Side-chain variants of a nanobody against acylphosphatase

The target is acylphosphatase: MTTNNNGQAEERRAKTVRVLIKGRIQGVFYRNWTVENARELGMNGWVRNRRDGSVEALFSGDTQLVDRMVEKCRCGPNGASVTGVQVHPSSETAGDGFQKKPTL

The starting nanobody, numbered sequentially along its chain, is: QVQLVESGGGLVQAGGSLRLSCAASGFTVSDYIMAWFRRAPGKEREFVAAIIGEKGITHYTDSVKGRFTISRDHAKNTVSLQMNSLRPEDTAVYYCARHKGKSFSLSTSAIGYWGQGTRVTVSA

The two are predicted to dock like this:
Amino acid sequence: MTTNNNGQAEERRAKTVRVLIKGRIQGVFYRNWTVENARELGMNGWVRNRRDGSVEALFSGDTQLVDRMVEKCRCGPNGASVTGVQVHPSSETAGDGFQKKPTL
Amino acid sequence: QVQLVESGGGLVQAGGSLRLSCAASGFTVSDYIMAWFRRAPGKEREFVAAIIGEKGITHYTDSVKGRFTISRDHAKNTVSLQMNSLRPEDTAVYYCARHKGKSFSLSTSAIGYWGQGTRVTVSA
């Protein structure tokens, strides 16, 4: 939370999180689903597959909308079987927009 | 030429309602994140409500949730703010705003275009 001299702290809440999603989630359009939903909520960031089978994402934006996006990730698209979602605060600077990144 | 023109402000008693309208020209409102901000006397502009993305999801500052409703009308190319259960602390100049980009932010730095504002005064 950031408070300025005139007490408008509620207008300044933003956060960035790095999220690691585990389960049977690659090959079920999880990345495309993530892009669509993150853009719908006005997020900056990215999503990528990892070679260990997990999906990793960076979500940057309004704190409440980031929380909504993380909750959506716990379910995922039809066909996904999400077994875990790990959320870590991040200081990474997201670019403008939300897109897929290459597999890591 | 992008223009945003607000209307619908006025004087209203506490508990009353007003509907603000923002007529947009030079762009299609559904292609952008559209928002309402307000500026109370002696304060900076603060975020009130936004309508985001193709599906038009809505987001509100906590103090107006359940009382205010943002909407857009593609045919008229307008954005509206229905304000119910008004309180004296809602007294402000209300501004229609269009974001620069596709990501949402509460900050005024995310805004590319502002209307001139419409005054709302809520009397006790």

All structures and binding outcomes described here are computational estimates, and none has been measured.

The first design combines Lys55Gly and His59Tyr in the binder's CDR2, and the pair is a large predicted loss for binding. In the starting nanobody, Lys55 lies against target Glu40, while His59 hydrogen-bonds to target Asp62 and fits against Asp62, Gln64 and Leu65. The variant has no reliably modelled binding position. Two contacting side chains change together, so their effects cannot be separated. The starting nanobody remains the parent, the best design so far and the one on which the next is built.

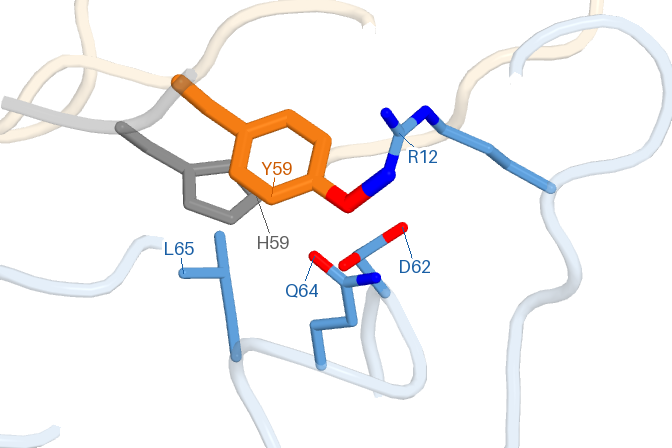
His59Tyr is shown with target Arg12, Asp62, Gln64 and Leu65, with the old side chain gray, the new one orange and the target's residues blue. Only one of the repeated predictions is pictured each time, with dashes for its possible hydrogen bonds; only those that persist from model to model count as bonds in the text.

The next mutation is Leu106Arg in CDR3, and the resulting nanobody is predicted to bind far more loosely than the parent. Leu106 only grazes target Glu10, Arg13 and Asp62. Arginine might seem suited to the two acidic residues, though it also brings a positive charge toward Arg13. No convincing complex emerges, so the contacts leave the loss unexplained, and the leucine stays.

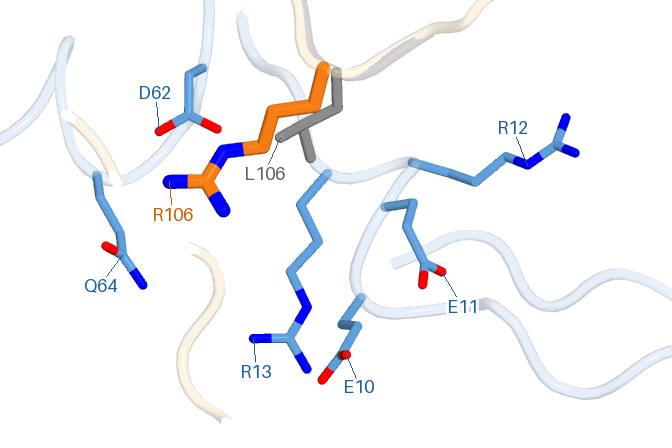
Leu106Arg is overlaid on the parent's pose, among target Glu10, Glu11, Arg12, Arg13, Asp62 and Gln64.

Carrying Glu54Lys in CDR2, the binder is improved in predicted binding relative to the parent. Glu54 has no consistent contact with the target, whereas Lys54 makes a backbone hydrogen bond with Glu40, on a target helix. No salt bridge appears, but exchanging a negative charge for a positive one plausibly lets the loop settle closer to this acidic residue. This design becomes the parent.

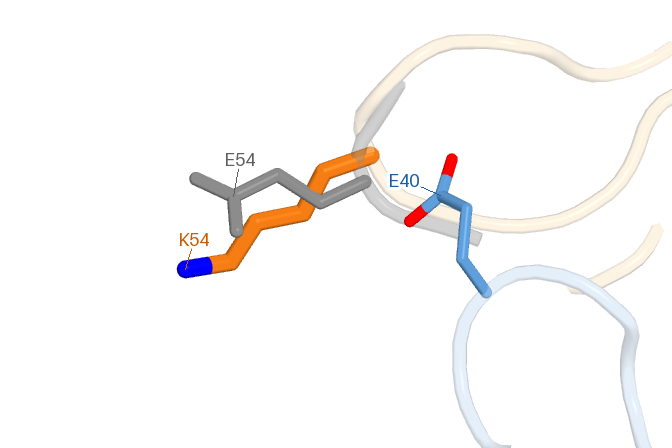
Glu54Lys is shown with target Glu40.

In the new parent, His59Tyr alone sharply reduces predicted binding. The histidine's hydrogen bond to target Asp62 and its fit against Gln64 and Leu65 give way to a complex that cannot be modelled with confidence. Tyrosine is also aromatic and can donate a hydrogen bond, but it is longer and probably places its donor badly. The mutation is thus damaging even with binder Lys55 intact, and it is dropped.

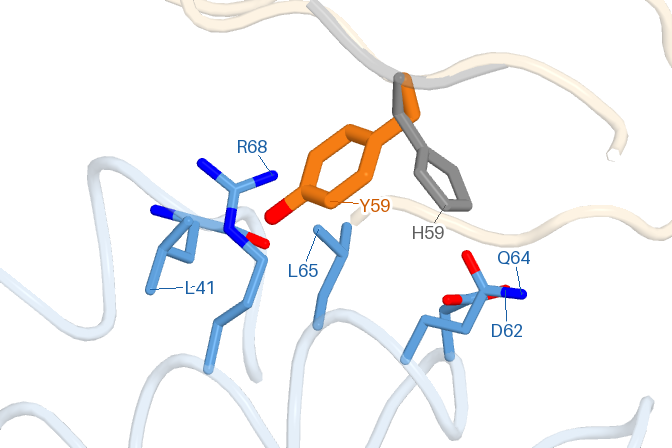
His59Tyr is overlaid on the parent's pose, with target Leu41, Asp62, Gln64, Leu65 and Arg68.

For His59Leu, the computed effect on binding is unfavorable. Leucine still rests against target Gln64 and Leu65, but its hydrocarbon side chain cannot hydrogen-bond to target Asp62. A hydrogen bond from the binder's framework Lys65 to target Gln64 also disappears. The loss is smaller than with tyrosine, which suggests that leucine fits the space while histidine supplies both fit and polarity. The parent keeps His59.

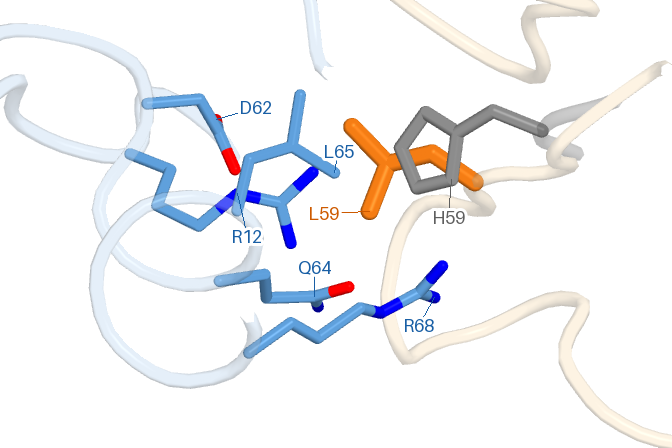
His59Leu is shown with target Arg12, Asp62, Gln64, Leu65 and Arg68.

Introducing Gly56Lys into CDR2 decreases the binder's predicted affinity. Gly56 makes only glancing contact with target Glu40, and the lysine variant's placement on the target is uncertain. Added positive charge is therefore not favored everywhere in this loop. Glycine can adopt backbone angles that other residues resist, and the loop may depend on that freedom here. The parent is unchanged.

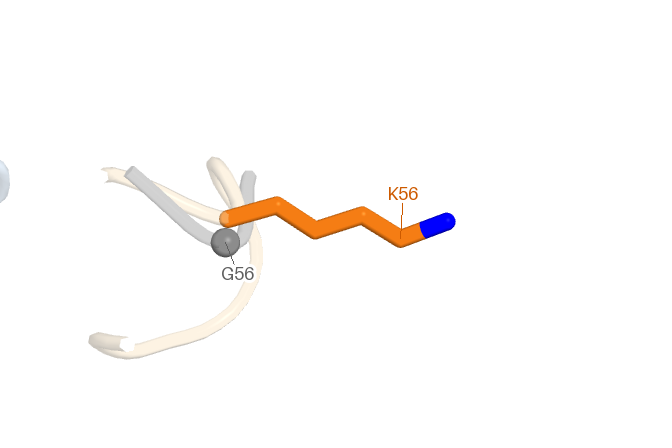
Gly56Lys is overlaid on the parent's pose, with no target residue near enough to draw.

Gly101Thr, in CDR3, is a predicted gain for binding. The glycine has no persistent partner on the target, and the threonine just reaches target Asp96. So light a contact hardly explains the gain, although a branched side chain may also steady the loop in a useful shape. Thr101 joins Lys54 in the parent.

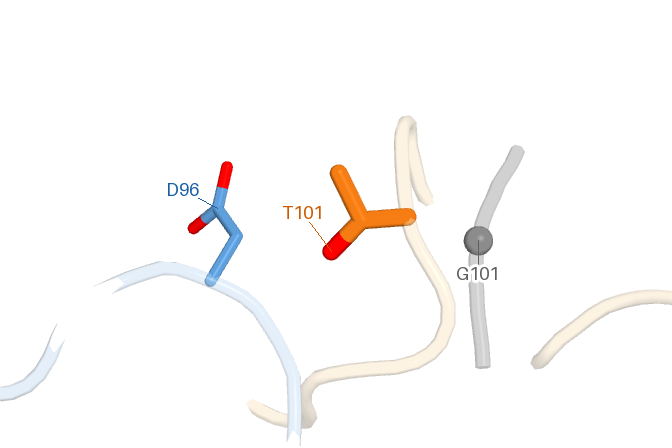
Gly101Thr is shown with target Asp96.

The next design pairs Gly53Asp in CDR2 with Ser107Lys in CDR3, and it is modelled as a much looser binder than the parent. Before the change, Gly53 brushes target Glu40 and Ser107 hydrogen-bonds to target Glu10. Afterward, no dependable binding arrangement is found. Aspartate could crowd or repel Glu40, and lysine could be too long to replace the serine's bond, but neither is tested alone. Both are discarded.

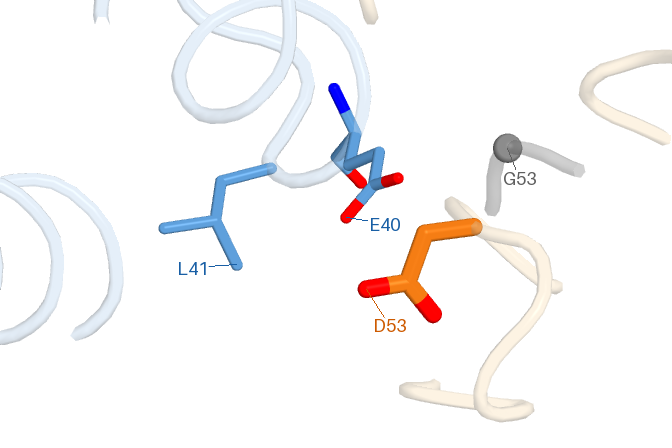
Gly53Asp is shown with target Glu40 and Leu41.

With Leu106Trp, the binder is severely impaired in predicted binding. In the current parent, Leu106 leans against target Arg13, while the tryptophan variant has no well-defined position on the target. An indole ring can stack favorably on arginine, but here its rigid bulk may be hard to accommodate. The leucine is retained.

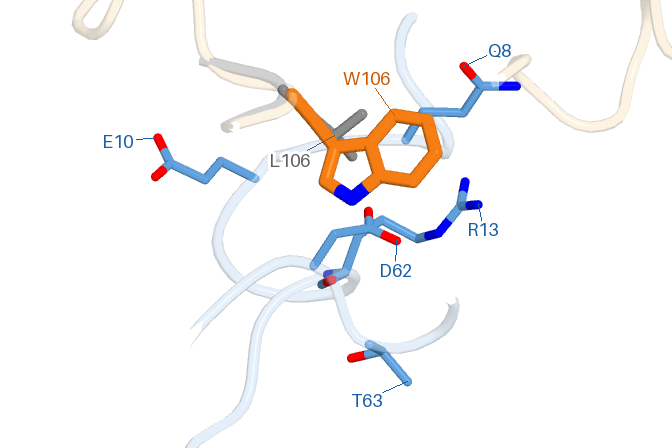
Leu106Trp is overlaid on the parent's pose, with target Gln8, Glu10, Arg13, Asp62 and Thr63.

Made again in this parent, Leu106Arg boosts predicted binding. Where leucine simply lies against target Arg13, arginine forms a salt bridge with target Asp62, which apparently outweighs having the like charge of Arg13 close by. The same mutation is a large predicted loss in the starting nanobody, which differs only in lacking Lys54 and Thr101. One or both may seat the binder so that the salt bridge can form, a reminder that a mutation's value depends on its background. Arg106 is carried forward.

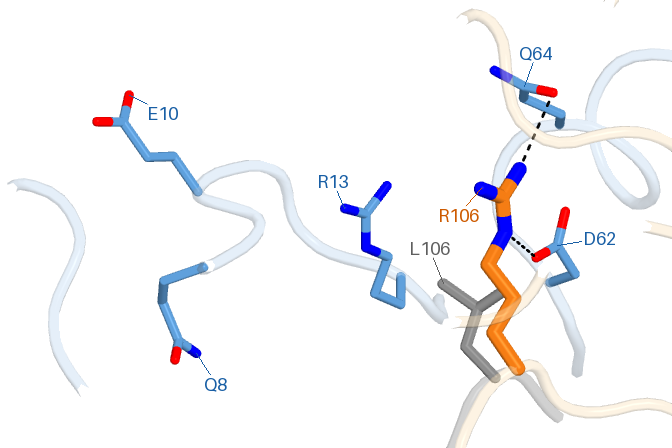
Leu106Arg is shown with target Gln8, Glu10, Arg13, Asp62 and Gln64.

The predicted effect of Lys102Ile, in CDR3, is strongly unfavorable. Lys102 only skims target Gly42, yet the isoleucine variant yields no trustworthy complex. That faint contact does not account for the size of the loss. A hydrophobic side chain that branches next to the backbone might distort the adjoining binder residues, Ser103 and Phe104, which engage the target. The mutation is not kept.

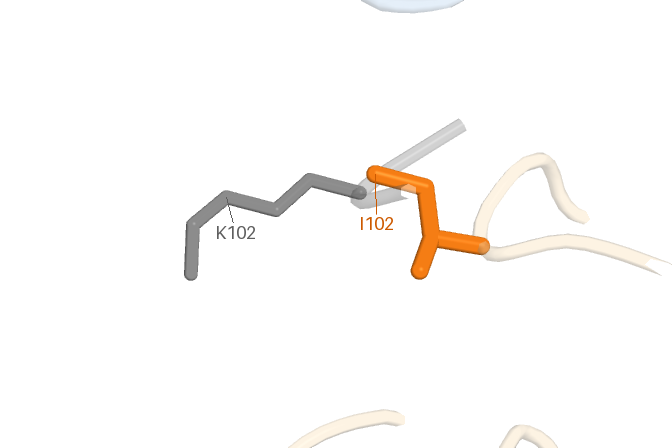
Lys102Ile is shown, with no target residue close enough to draw.

Introducing Thr58Pro in CDR2 together with Lys102Arg in CDR3 increases predicted affinity. Their own contacts scarcely change: position 58 lightly touches target Arg68 before and after, as position 102 does target Gly42. Elsewhere, binder Ile52 regains a contact with target Leu41 that it has in the starting nanobody. The benefit may therefore come through loop shape, though it cannot be assigned to either mutation. Both enter the parent.

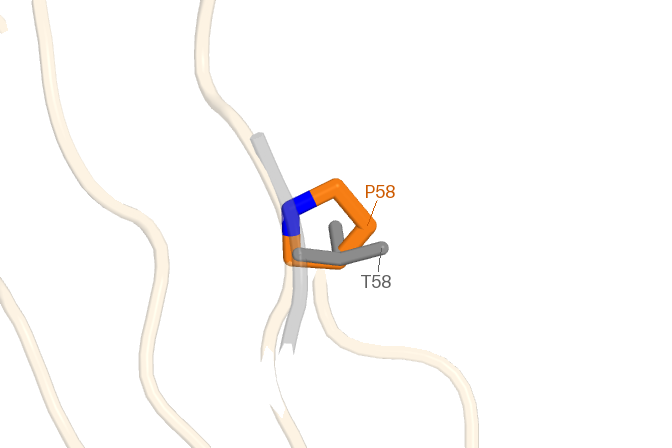
Thr58Pro is shown, with no target residue within drawing distance.

Gly53Arg combined with Arg106Tyr is a large loss for predicted binding. In the parent, Gly53 sits at the edge of target Glu40. Arg106 lies along target Arg13 despite their like charges, pairs with target Asp62 and now also hydrogen-bonds to target Gln64. The variant cannot be placed reliably. Tyrosine gives up the charge needed for the salt bridge, and arginine adds bulk at position 53, so either could contribute. Neither is retained.

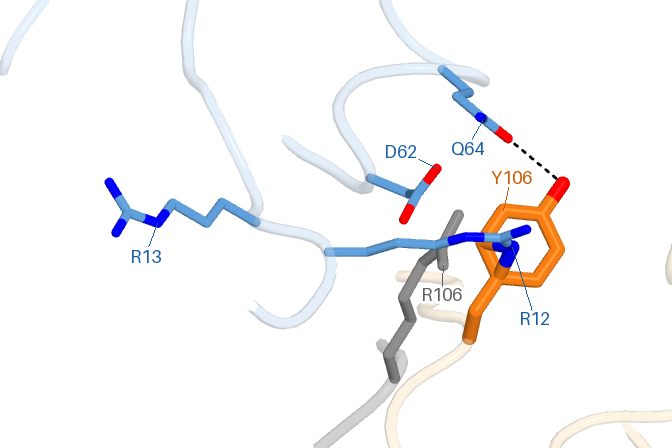
Arg106Tyr is shown with target Arg12, Arg13, Asp62 and Gln64.

Lys55Ala and Arg106Leu are evaluated together, and the result is expected to bind more loosely than the parent. Ala55 preserves the lysine's backbone hydrogen bond with target Glu40 but no longer nestles against that residue. Leu106 trades the arginine's contacts with target Arg13, Asp62 and Gln64 for a faint touch on Asp62. A hydrogen bond between binder Ser103 and target Asp96 is lost too. Both mutated sites give up contacts, so the cost may be shared, and the parent stands.

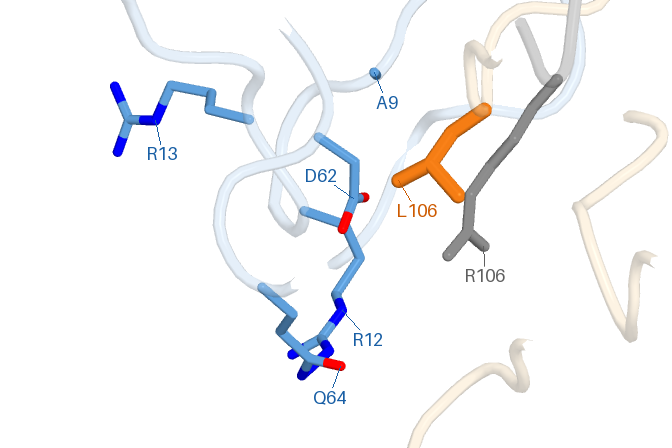
Arg106Leu is shown with target Ala9, Arg12, Arg13, Asp62 and Gln64.

Carrying Arg106Ser alone, the binder is impaired in modelled binding relative to the parent. Serine makes marginal contact with target Arg13 and replaces neither the salt bridge to target Asp62 nor the hydrogen bond to Gln64. Removing the like charge near Arg13 does not compensate, which suggests that arginine's reach and charge are worth their cost in this background. Arg106 stays.

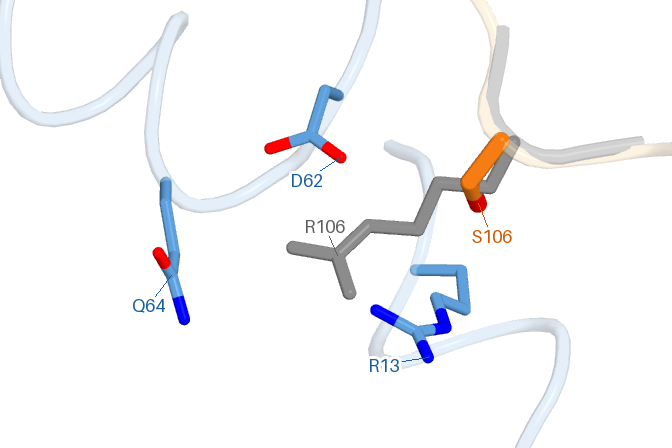
Arg106Ser is shown with target Arg13, Asp62 and Gln64.

In the same parent, Arg102Ser does not appreciably alter predicted binding. Serine, like arginine, only grazes target Gly42. The hydrogen bond from binder Ser103 to target Asp96 disappears without evident cost, so it seems dispensable. Position 102 accepts lysine, arginine and serine, hinting that the difficulty with isoleucine lies in its shape or hydrophobicity more than its lack of charge. The parent keeps Arg102.

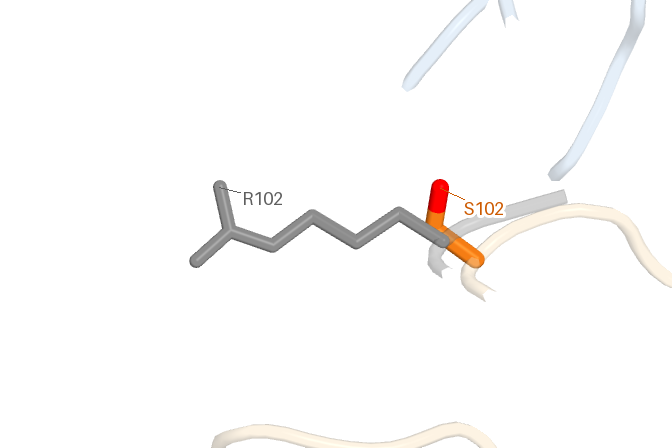
Arg102Ser is shown, with no target residue near enough to include.

For Gly53Arg on its own, the computed effect on binding is strongly unfavorable. The glycine's slight contact with target Glu40 gives way to an uncertain binding position, even with binder Arg106 intact. Designs with either charge at position 53 fare badly, although aspartate is tested only in a pair. A need for space or for glycine's flexible backbone would fit both results. The mutation is rejected.

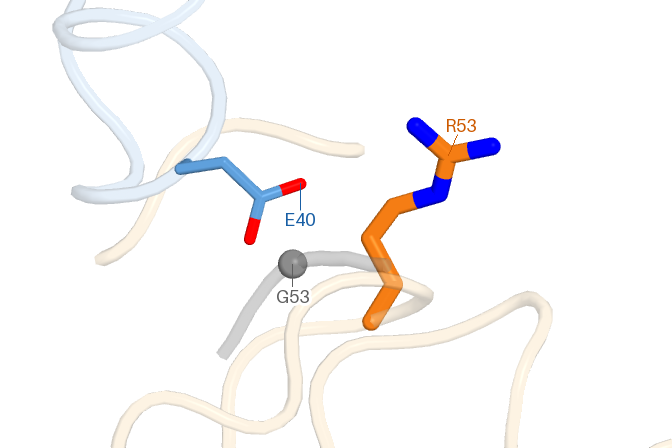
Gly53Arg is overlaid on the parent's pose, beside target Glu40.

The best design overall carries Glu54Lys, Thr58Pro, Gly101Thr, Lys102Arg and Leu106Arg. It is predicted to bind far better than the starting nanobody, and its interface is modelled with confidence. Its sequence is: QVQLVESGGGLVQAGGSLRLSCAASGFTVSDYIMAWFRRAPGKEREFVAAIIGKKGIPHYTDSVKGRFTISRDHAKNTVSLQMNSLRPEDTAVYYCARHKTRSFSRSTSAIGYWGQGTRVTVSA

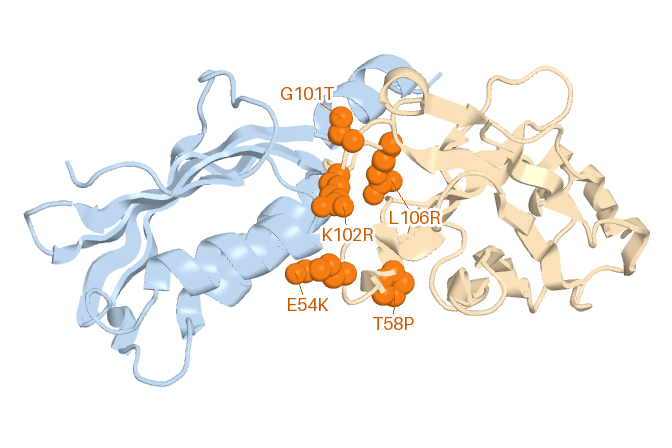
The whole final complex is shown with the target pale blue, the binder pale orange and the side chains that differ from the start as orange spheres.

The predictions favor a binder that engages two patches of this target, Glu40 to Asn44 and Asp62 to Leu65. At the first, the binder's hydrophobic Ile52 and Ile57 cover target Leu41, Lys54 and Lys55 make backbone hydrogen bonds with target Glu40, and Ser103 hydrogen-bonds to target Asn44. Binder Phe104 spans both patches, pairing its backbone with that of target Gly42 while resting on Asp62 and Leu65. The isoleucines, Ser103 and Phe104 are never varied, so their importance is inferred from contacts alone. At the second patch, target Asp62 is best served by a compact hydrogen-bonding histidine at binder position 59 and, once Lys54 and Thr101 are present, a long, positive arginine at 106. That arginine and the binder's own framework Asp62 both hydrogen-bond to target Gln64.

Around this core, the predictions favor a binder with lysine over glutamate at 54, threonine over glycine at 101, glycine at 53 and 56, and a polar residue at 102, while Pro58 is supported only as part of a pair. They disfavor tyrosine or leucine at 59, long charged side chains in place of those two glycines, isoleucine at 102, and tryptophan or serine at 106.